# Substitutions in a minibinder against a SAM-dependent methyltransferase

The target is a SAM-dependent methyltransferase from Pseudomonadota, or possibly one domain of it.

Target sequence: MAHDLLSFFTAWMAAPGRVGAIAPSGTALAELITRDISANTGPVLELGPGTGAFTYQLLKRGVRQQDLTLIEYGSDFMRLLQLRFPGTRVLWMDAARLASERLYEGAPVGAVVSGLPLLNMSPRKVISIVSGAFSYMRPGGAFYQFTYGMRCPVPRPILDRLGLRATLVDRAILNVPPAAVYRLTRRPQYKLITRDVTPAADAGVSPVKKEERKAREDCAAV

Starting minibinder sequence: DDEEEEERLLAEGLALLPPDLAARARRIHDSFESREVRLAYRFFLAEALADSPRGRAHLRRIARYLARRGVMKDEAREVLEELDRQ

Co-folded model of the target and the binder:
């Protein structure tokens, strides 16, 4: 059923006669998911760009084509993206295999933008995609994920396992279908013994207090 | 009848939005030709609005309706189970 609804809207969204009618609604989500991205973000990795609605908006935000890597599994979309965005790096691959490739030297990526339907994926596949993407991301980088559901599509146990926090960015109510965007970031680390003024207590104690408490109150992670 | 209940549920969902957004969402909803697509749109809208007690109550009512009608039945049931955990 969950996939039936997404399949229904995905087929509806892909129908040739609907492309022009969707642009105003799809623009709202594209504007939201790219809102915090600019030329200063550095390399951007886009997962599941499909027809390139987010891709187009990333370029409009000032991301240079040579800084944009697109990961697409669908061969038809792959060809379309190459034609529309010839200066970008378009890779025909499964995003679950990100960690097994060498897409970058080190971890330079400032943002990941994901159009993948994570709600329809197994936990193992979600772990592979998210952890693989973060392996390329610099400290302070963010993973932006849209969803049609009421919560972050990355389950709390996976966020906990990967040391991530999910924060609602906002809702794109006028999108078709209505959607929301979540930002995934690394949780603040605290050290047991540091030069810092706020050493953490032993195992099982609440973390360094302010930021860790806030992270645990984030939306779908709860 | 079902049409009356569906209109009432649509109005309930739109009432969770500021008037200008509600009017625009109504026009989007009405642009769909298929009753099933309209119901799916309402369900997605309800999920997007489920961050308040009123929004969650509305989502529960529309999910129960959809499960009874057999439209997106598994999705509606999953949402009801999730709401019960809250």
């Amino acid at each position: 059923m969950a996939h039936d609804l997404l399949s229904f809207f995905t087929a509806w969204m892909a129908a040739p006669g609907r492309v022009g009618a969707i642009a105003p609604s799809g623009t709202a989500l594209a504007e939201l998911i790219t809102r915090d991205i600019s030329a200063n973000t550095g390399p951007v990795l886009e997962l599941g760009p499909g027809t390139g609605a987010f891709t187009y908006q990333l370029l409009k935000r000032g991301v240079r084509q040579q800084d944009l890597t697109l990961i697409e599994y669908g061969s038809d979309f792959m060809r379309l993206l190459q034609l529309r965005f010839p200066g970008t790096r378009v890779l025909w691959m499964d995003a679950a295999r990100l960690a097994s490739e060498r897409l970058y030297e080190g971890a330079p990526v400032g943002a990941v933008v994901s159009g993948l339907p994570l709600l329809n994926m197994s936990p193992r596949k979600v772990i592979s995609i998210v952890s693989g993407a973060f392996s390329y991301m610099r400290p302070g980088g963010a993973f932006y994920q849209f969803t049609y559901g009421m919560r972050c599509p990355v389950p709390r146990p996976i966020l906990d396992r990967l040391g991530l926090r999910a924060t609602l960015v906002d809702r794109a109510i006028l999108n078709v279908p209505p959607a929301a965007v979540y930002r995934l970031t690394r949780r603040p680390q605290y050290k047991l013994i540091t030069r810092d003024v706020t050493p953490a207590a032993d195992a099982g104690v609440s973390p360094v207090k302010k930021e860790e408490r806030k992270a645990r109150e984030d939306c779908a992670a709860v | 009848d079902d049409e009356e209940e569906e209109e009432r549920l649509l109005a309930e969902g739109l009432a969770l939005l500021p008037p200008d957004l509600a009017a625009r969402a109504r026009r989007i909803h009405d642009s769909f030709e298929s009753r099933e697509v309209r119901l799916a749109y309402r369900f997605f809208l309800a999920e997007a609005l489920a961050d308040s007690p009123r929004g969650r109550a509305h989502l529960r009512r529309i999910a129960r309706y959809l499960a009874r009608r057999g439209v997106m039945k598994d999705e509606a049931r999953e949402v009801l189970e999730e709401l019960d955990r809250q």

All structures and binding effects described here are inferred by computation, not observed in experiments.

1. Q86M changes the binder's last residue, a loop glutamine that only grazes the target's M150 and R151. The variant is predicted to bind better and becomes the parent sequence. Methionine's contact with that pair is just as light, though a nonpolar side chain may be the better neighbor for M150. Elsewhere, binder L49 settles against target R171 and I173, and binder D51 against L168, while binder I28 leaves V176 and binder A48 loses a backbone hydrogen bond to R171. With changes so scattered, the gain has no clear single cause.

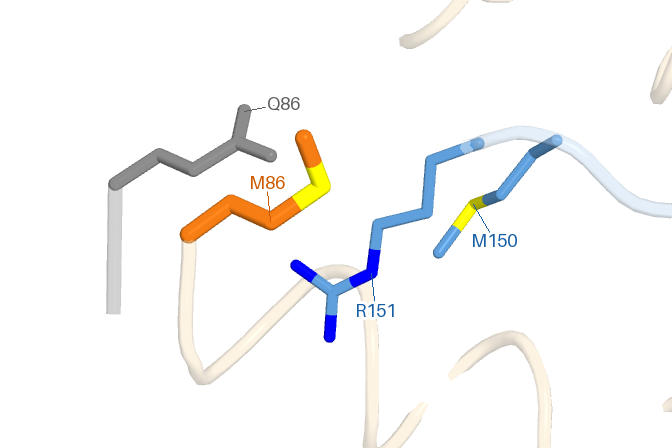
Q86M beside target M150 and R151, with the old side chain in gray, the new one in orange and the target's residues in blue. Here and below, any dashes link polar atoms that lie close in one sampled model; the text goes by what most predictions agree on, which may be fewer bonds.

2. M86A shortens the same residue, which lies lightly against target M150 and R151. The predicted grip on the target loosens, so M86 stays. Alanine keeps only a faint contact with R151. Binder D51 also leaves target L168, while binder E75 meets D4. Taken with the glutamine result, this suggests that position 86 benefits from both length and nonpolar character.

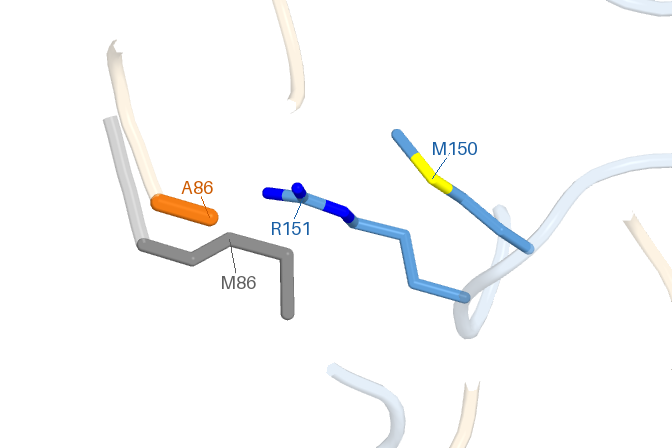
M86A, shown with target M150 and R151.

3. R24E reverses a charge in the binder's second helix, where arginine rests on target L174. Computed binding is essentially unaltered, and the parent sequence keeps R24. Glutamate also rests on L174, but the binder shifts, gaining contacts with target F9, W12 and M13 and losing some with L168, R171 and I173. A leucine neighbor probably needs only the carbon stem that both side chains offer, whatever the charge at the tip.

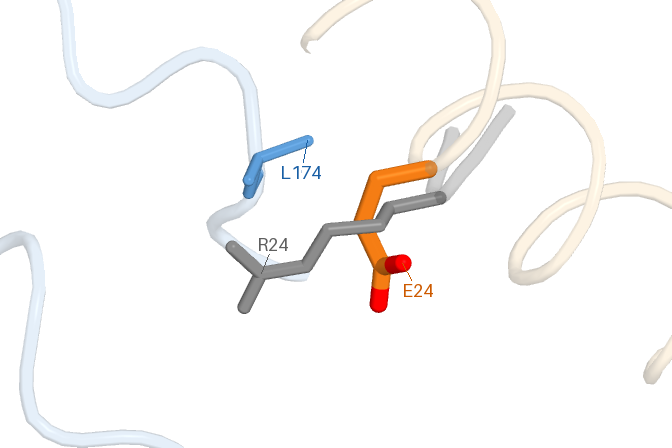
R24E, shown with target L174.

4. E36L replaces a glutamate in the binder's third helix that lies against target W12. Compared with the parent sequence, its predicted binding is about equivalent, and E36 is retained. Leucine might seem a natural partner for tryptophan, yet it makes no lasting contact with the target. Farther away, binder M72 meets target L5, and binder E75 approaches the similarly charged D4. The original contact with W12 appears dispensable.

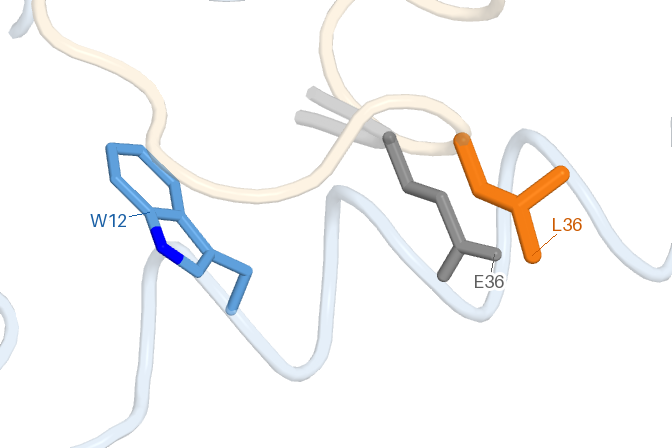
E36L, shown with target W12.

5. L17V trims a binder loop residue that sits against target I173. The modelled interface binds better, and V17 joins M86 in the parent sequence. Valine touches the same isoleucine, and no other contact changes. A compact, branched side chain may fit this spot more comfortably, but the contacts themselves do not explain the improvement.

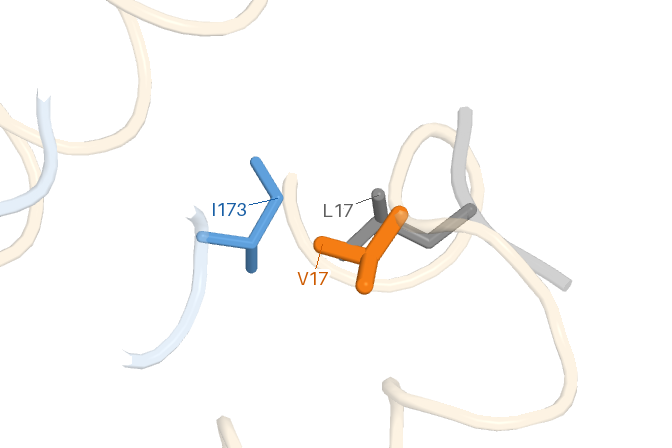
L17V, shown with target I173.

6. I28V removes a methyl group from the binder's second helix, where isoleucine presses on target L174. The grip is predicted to loosen, so I28 remains. Valine no longer reaches L174 and merely brushes target V176. The binder also shifts, and its L21 loses L174 too. The extra reach of isoleucine probably helps seat this helix against the target's nonpolar loop.

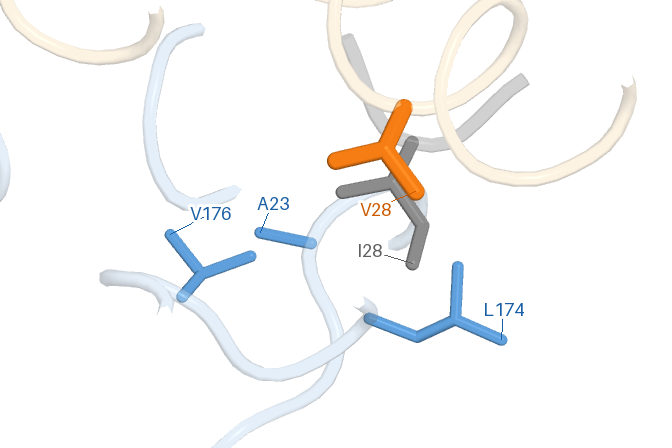
I28V, shown with target A23, L174 and V176.

7. L49K puts a positive charge in the binder's third helix, in place of a leucine that contacts target I173. Computed binding is far weaker, and the substitution is dropped. Lysine lies along I173 and R171, bringing its charge close to that of the target's arginine. The binder moves: its L21 leaves target I173, its V37 leaves M13, and its E47 loses a hydrogen bond to the backbone of M150. Repulsion from R171 is the likely trigger.

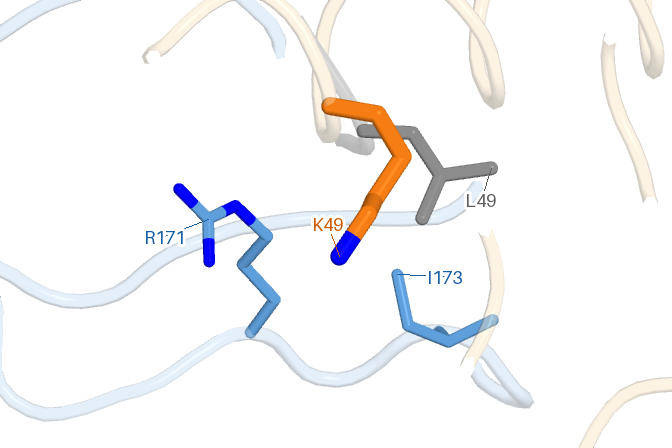
L49K, shown with target R171 and I173.

8. E78A removes a glutamate in the binder's fifth helix that skims the target's first residues, M1, A2 and H3. Predicted binding is on a par with the parent sequence, which keeps E78. Alanine has no persistent contact with the target. Chain ends are often mobile, so a glancing contact there plausibly contributes little.

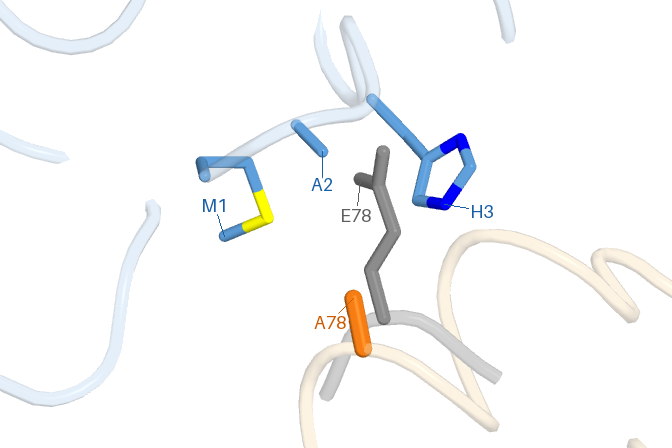
E78A, shown with target M1, A2 and H3.

9. A48V enlarges an alanine in the binder's third helix that is only just in touch with target R171, I173, P178 and A179. The variant is predicted to bind better, and V48 is carried forward with V17 and M86. Valine sits firmly against P178 and A179. Its added methyl groups probably fill space that alanine leaves open, which seems to outweigh the loss of binder V37's contact with target M13 and binder L49's with I173.

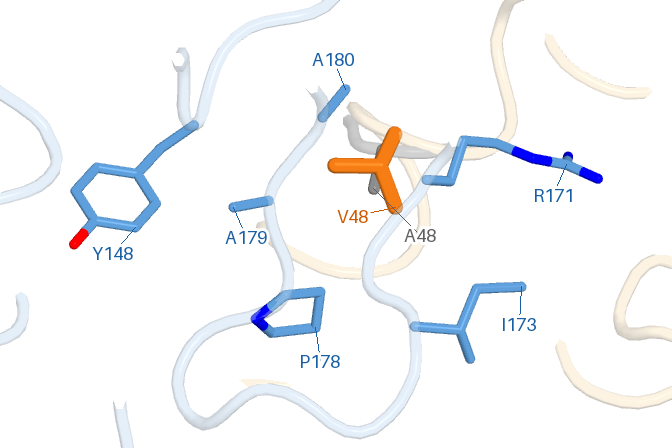
A48V, shown with target Y148, R171, I173, P178, A179 and A180.

10. F44D exchanges an aromatic ring in the binder's third helix for a short acid. The phenylalanine nestles among target L5, F9, Y148, P177 and P178. The predicted grip loosens drastically, and F44 stays. The variant has no reliably modelled position on the target, so its contacts cannot be described. Aspartate would presumably leave this hydrophobic pocket largely empty while placing a charge where water has poor access.

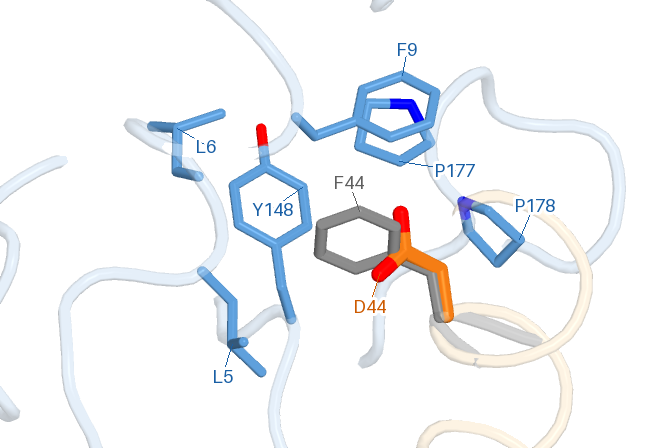
F44D, with the variant laid onto the parent's pose, shown with target L5, L6, F9, Y148, P177 and P178.

11. Y41R alters the preceding turn of that helix, where the binder's tyrosine lies against target P178. Computed binding is much weaker, so the parent sequence keeps Y41. Arginine still touches P178 and even adds a hydrogen bond to the backbone of target I173. However, binder L21, F32 and D51 lose their packing against target L174, V176 and R171, respectively. Aromatic rings fit well against proline, and a flexible, charged side chain probably supports the surrounding interface less well. A new hydrogen bond need not be a net gain.

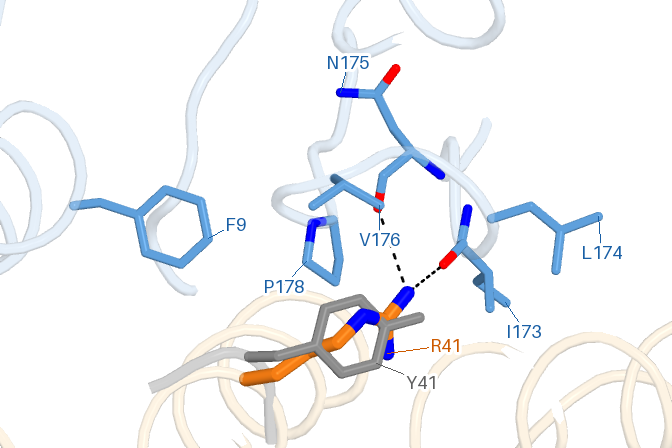
Y41R, shown with target F9, I173, L174, N175, V176 and P178.

12. L45H introduces a polar ring at another third-helix position that rests on target P178. Against the parent sequence, its predicted binding is worse, and L45 is retained. Histidine makes only marginal contact with target I173 and P178. Binder L49 gains contact with R171 and I173, but binder L21 comes away from I173 and binder D51 packs less closely against R171. Leucine's nonpolar branches probably match this surface better than a flat, polar ring.

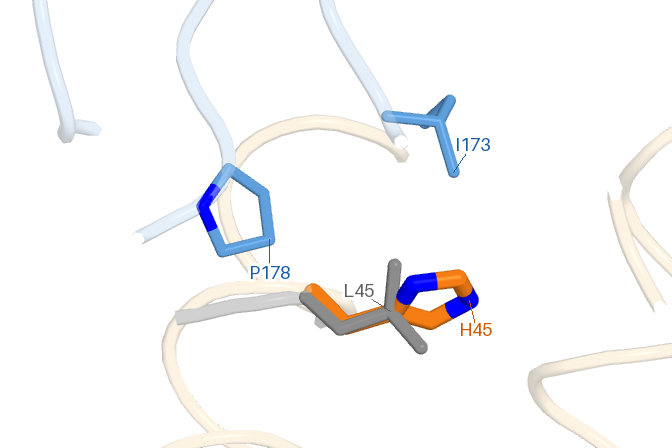
L45H, shown with target I173 and P178.

13. D74E lengthens an acidic side chain in the binder's fifth helix that has no regular partner on the target. The modelled interface binds no differently, and D74 stays. Glutamate finds no partner either, as might be expected when the charge is conserved at a position outside the contact surface.

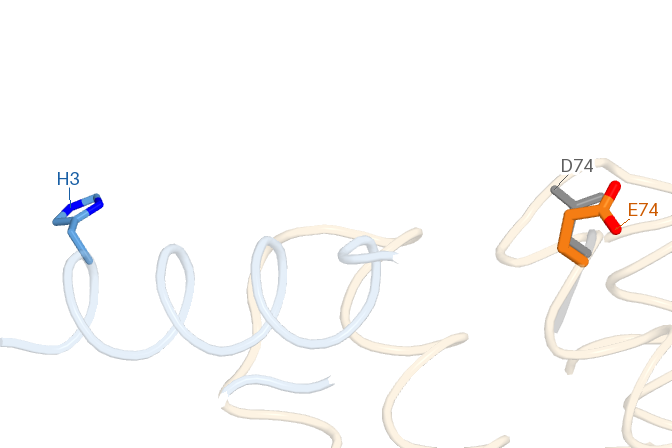
D74E, shown with target H3.

14. E75Q neutralizes the next binder residue, a glutamate that leans on target L5. The predicted grip neither tightens nor loosens appreciably, so E75 is kept. Glutamine has no consistent target contact, and binder D51 loses packing against target R171. Neither the charge at position 75 nor its contact with L5 seems to matter much.

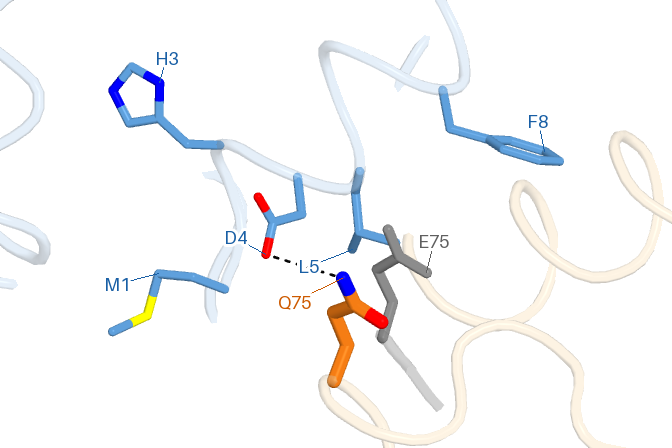
E75Q, shown with target M1, H3, D4, L5 and F8.

15. L49Q returns to binder position 49, where leucine now only brushes target R171 and I173. Computed binding is about unchanged, and the parent sequence keeps L49. Glutamine lies against I173, while binder D51 loses packing against target L168 and R171. Since a neutral polar residue is tolerated, the penalty for lysine more likely comes from its charge than from the loss of leucine, although the two variants have slightly different parents.

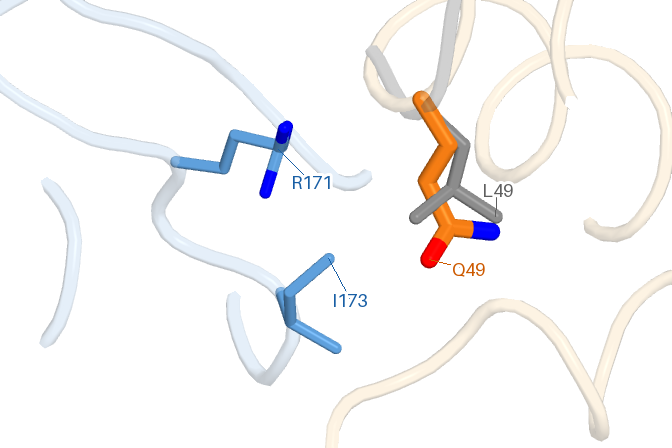
L49Q, shown with target R171 and I173.

The best design overall is L17V+A48V+Q86M. It is predicted to bind far better than the starting minibinder, and its interface is modelled with confidence.

Final sequence: DDEEEEERLLAEGLALVPPDLAARARRIHDSFESREVRLAYRFFLAEVLADSPRGRAHLRRIARYLARRGVMKDEAREVLEELDRM

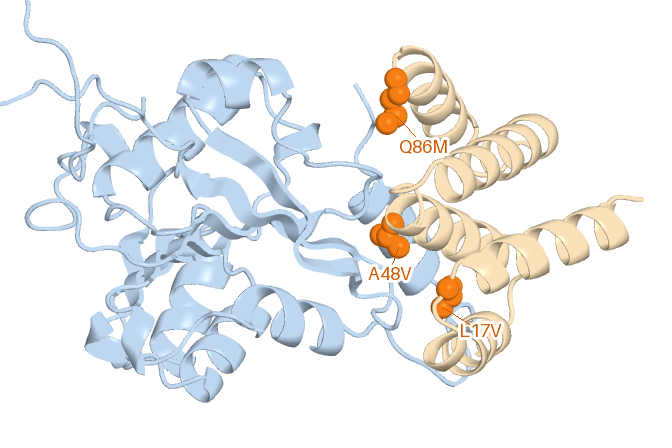
The final complex, with the target in pale blue, the binder in pale orange and the side chains that differ from the start as orange spheres.

Against this target, the predictions favor a hydrophobic core supplied by the binder's third helix. Binder F44 fills the pocket formed by target L5, F9, Y148, P177 and P178, while Y41, L45 and V48 gather around P178. The favored side chains are aromatic at 41 and 44, aliphatic at 45, and small but branched at 48. Alongside this core, the target's I173 and L174 are best met by nonpolar residues of the appropriate size: compact valine at binder position 17 and the longer isoleucine at 28. Methionine is the preferred choice tested at 86, next to target M150.

In the final model, binder D51 and E82 form salt bridges with target R171 and R151, and binder E47 hydrogen-bonds to the backbone of M150, though no variant tests these residues directly. Binder positions 24, 36, 74, 75 and 78 tolerate the substitutions tried, and 49 accepts neutral glutamine. The predictions argue against shortening binder residues 28 or 86, putting charged or polar replacements in the core at 41, 44 or 45, and placing a positive charge at 49, beside the target's R171.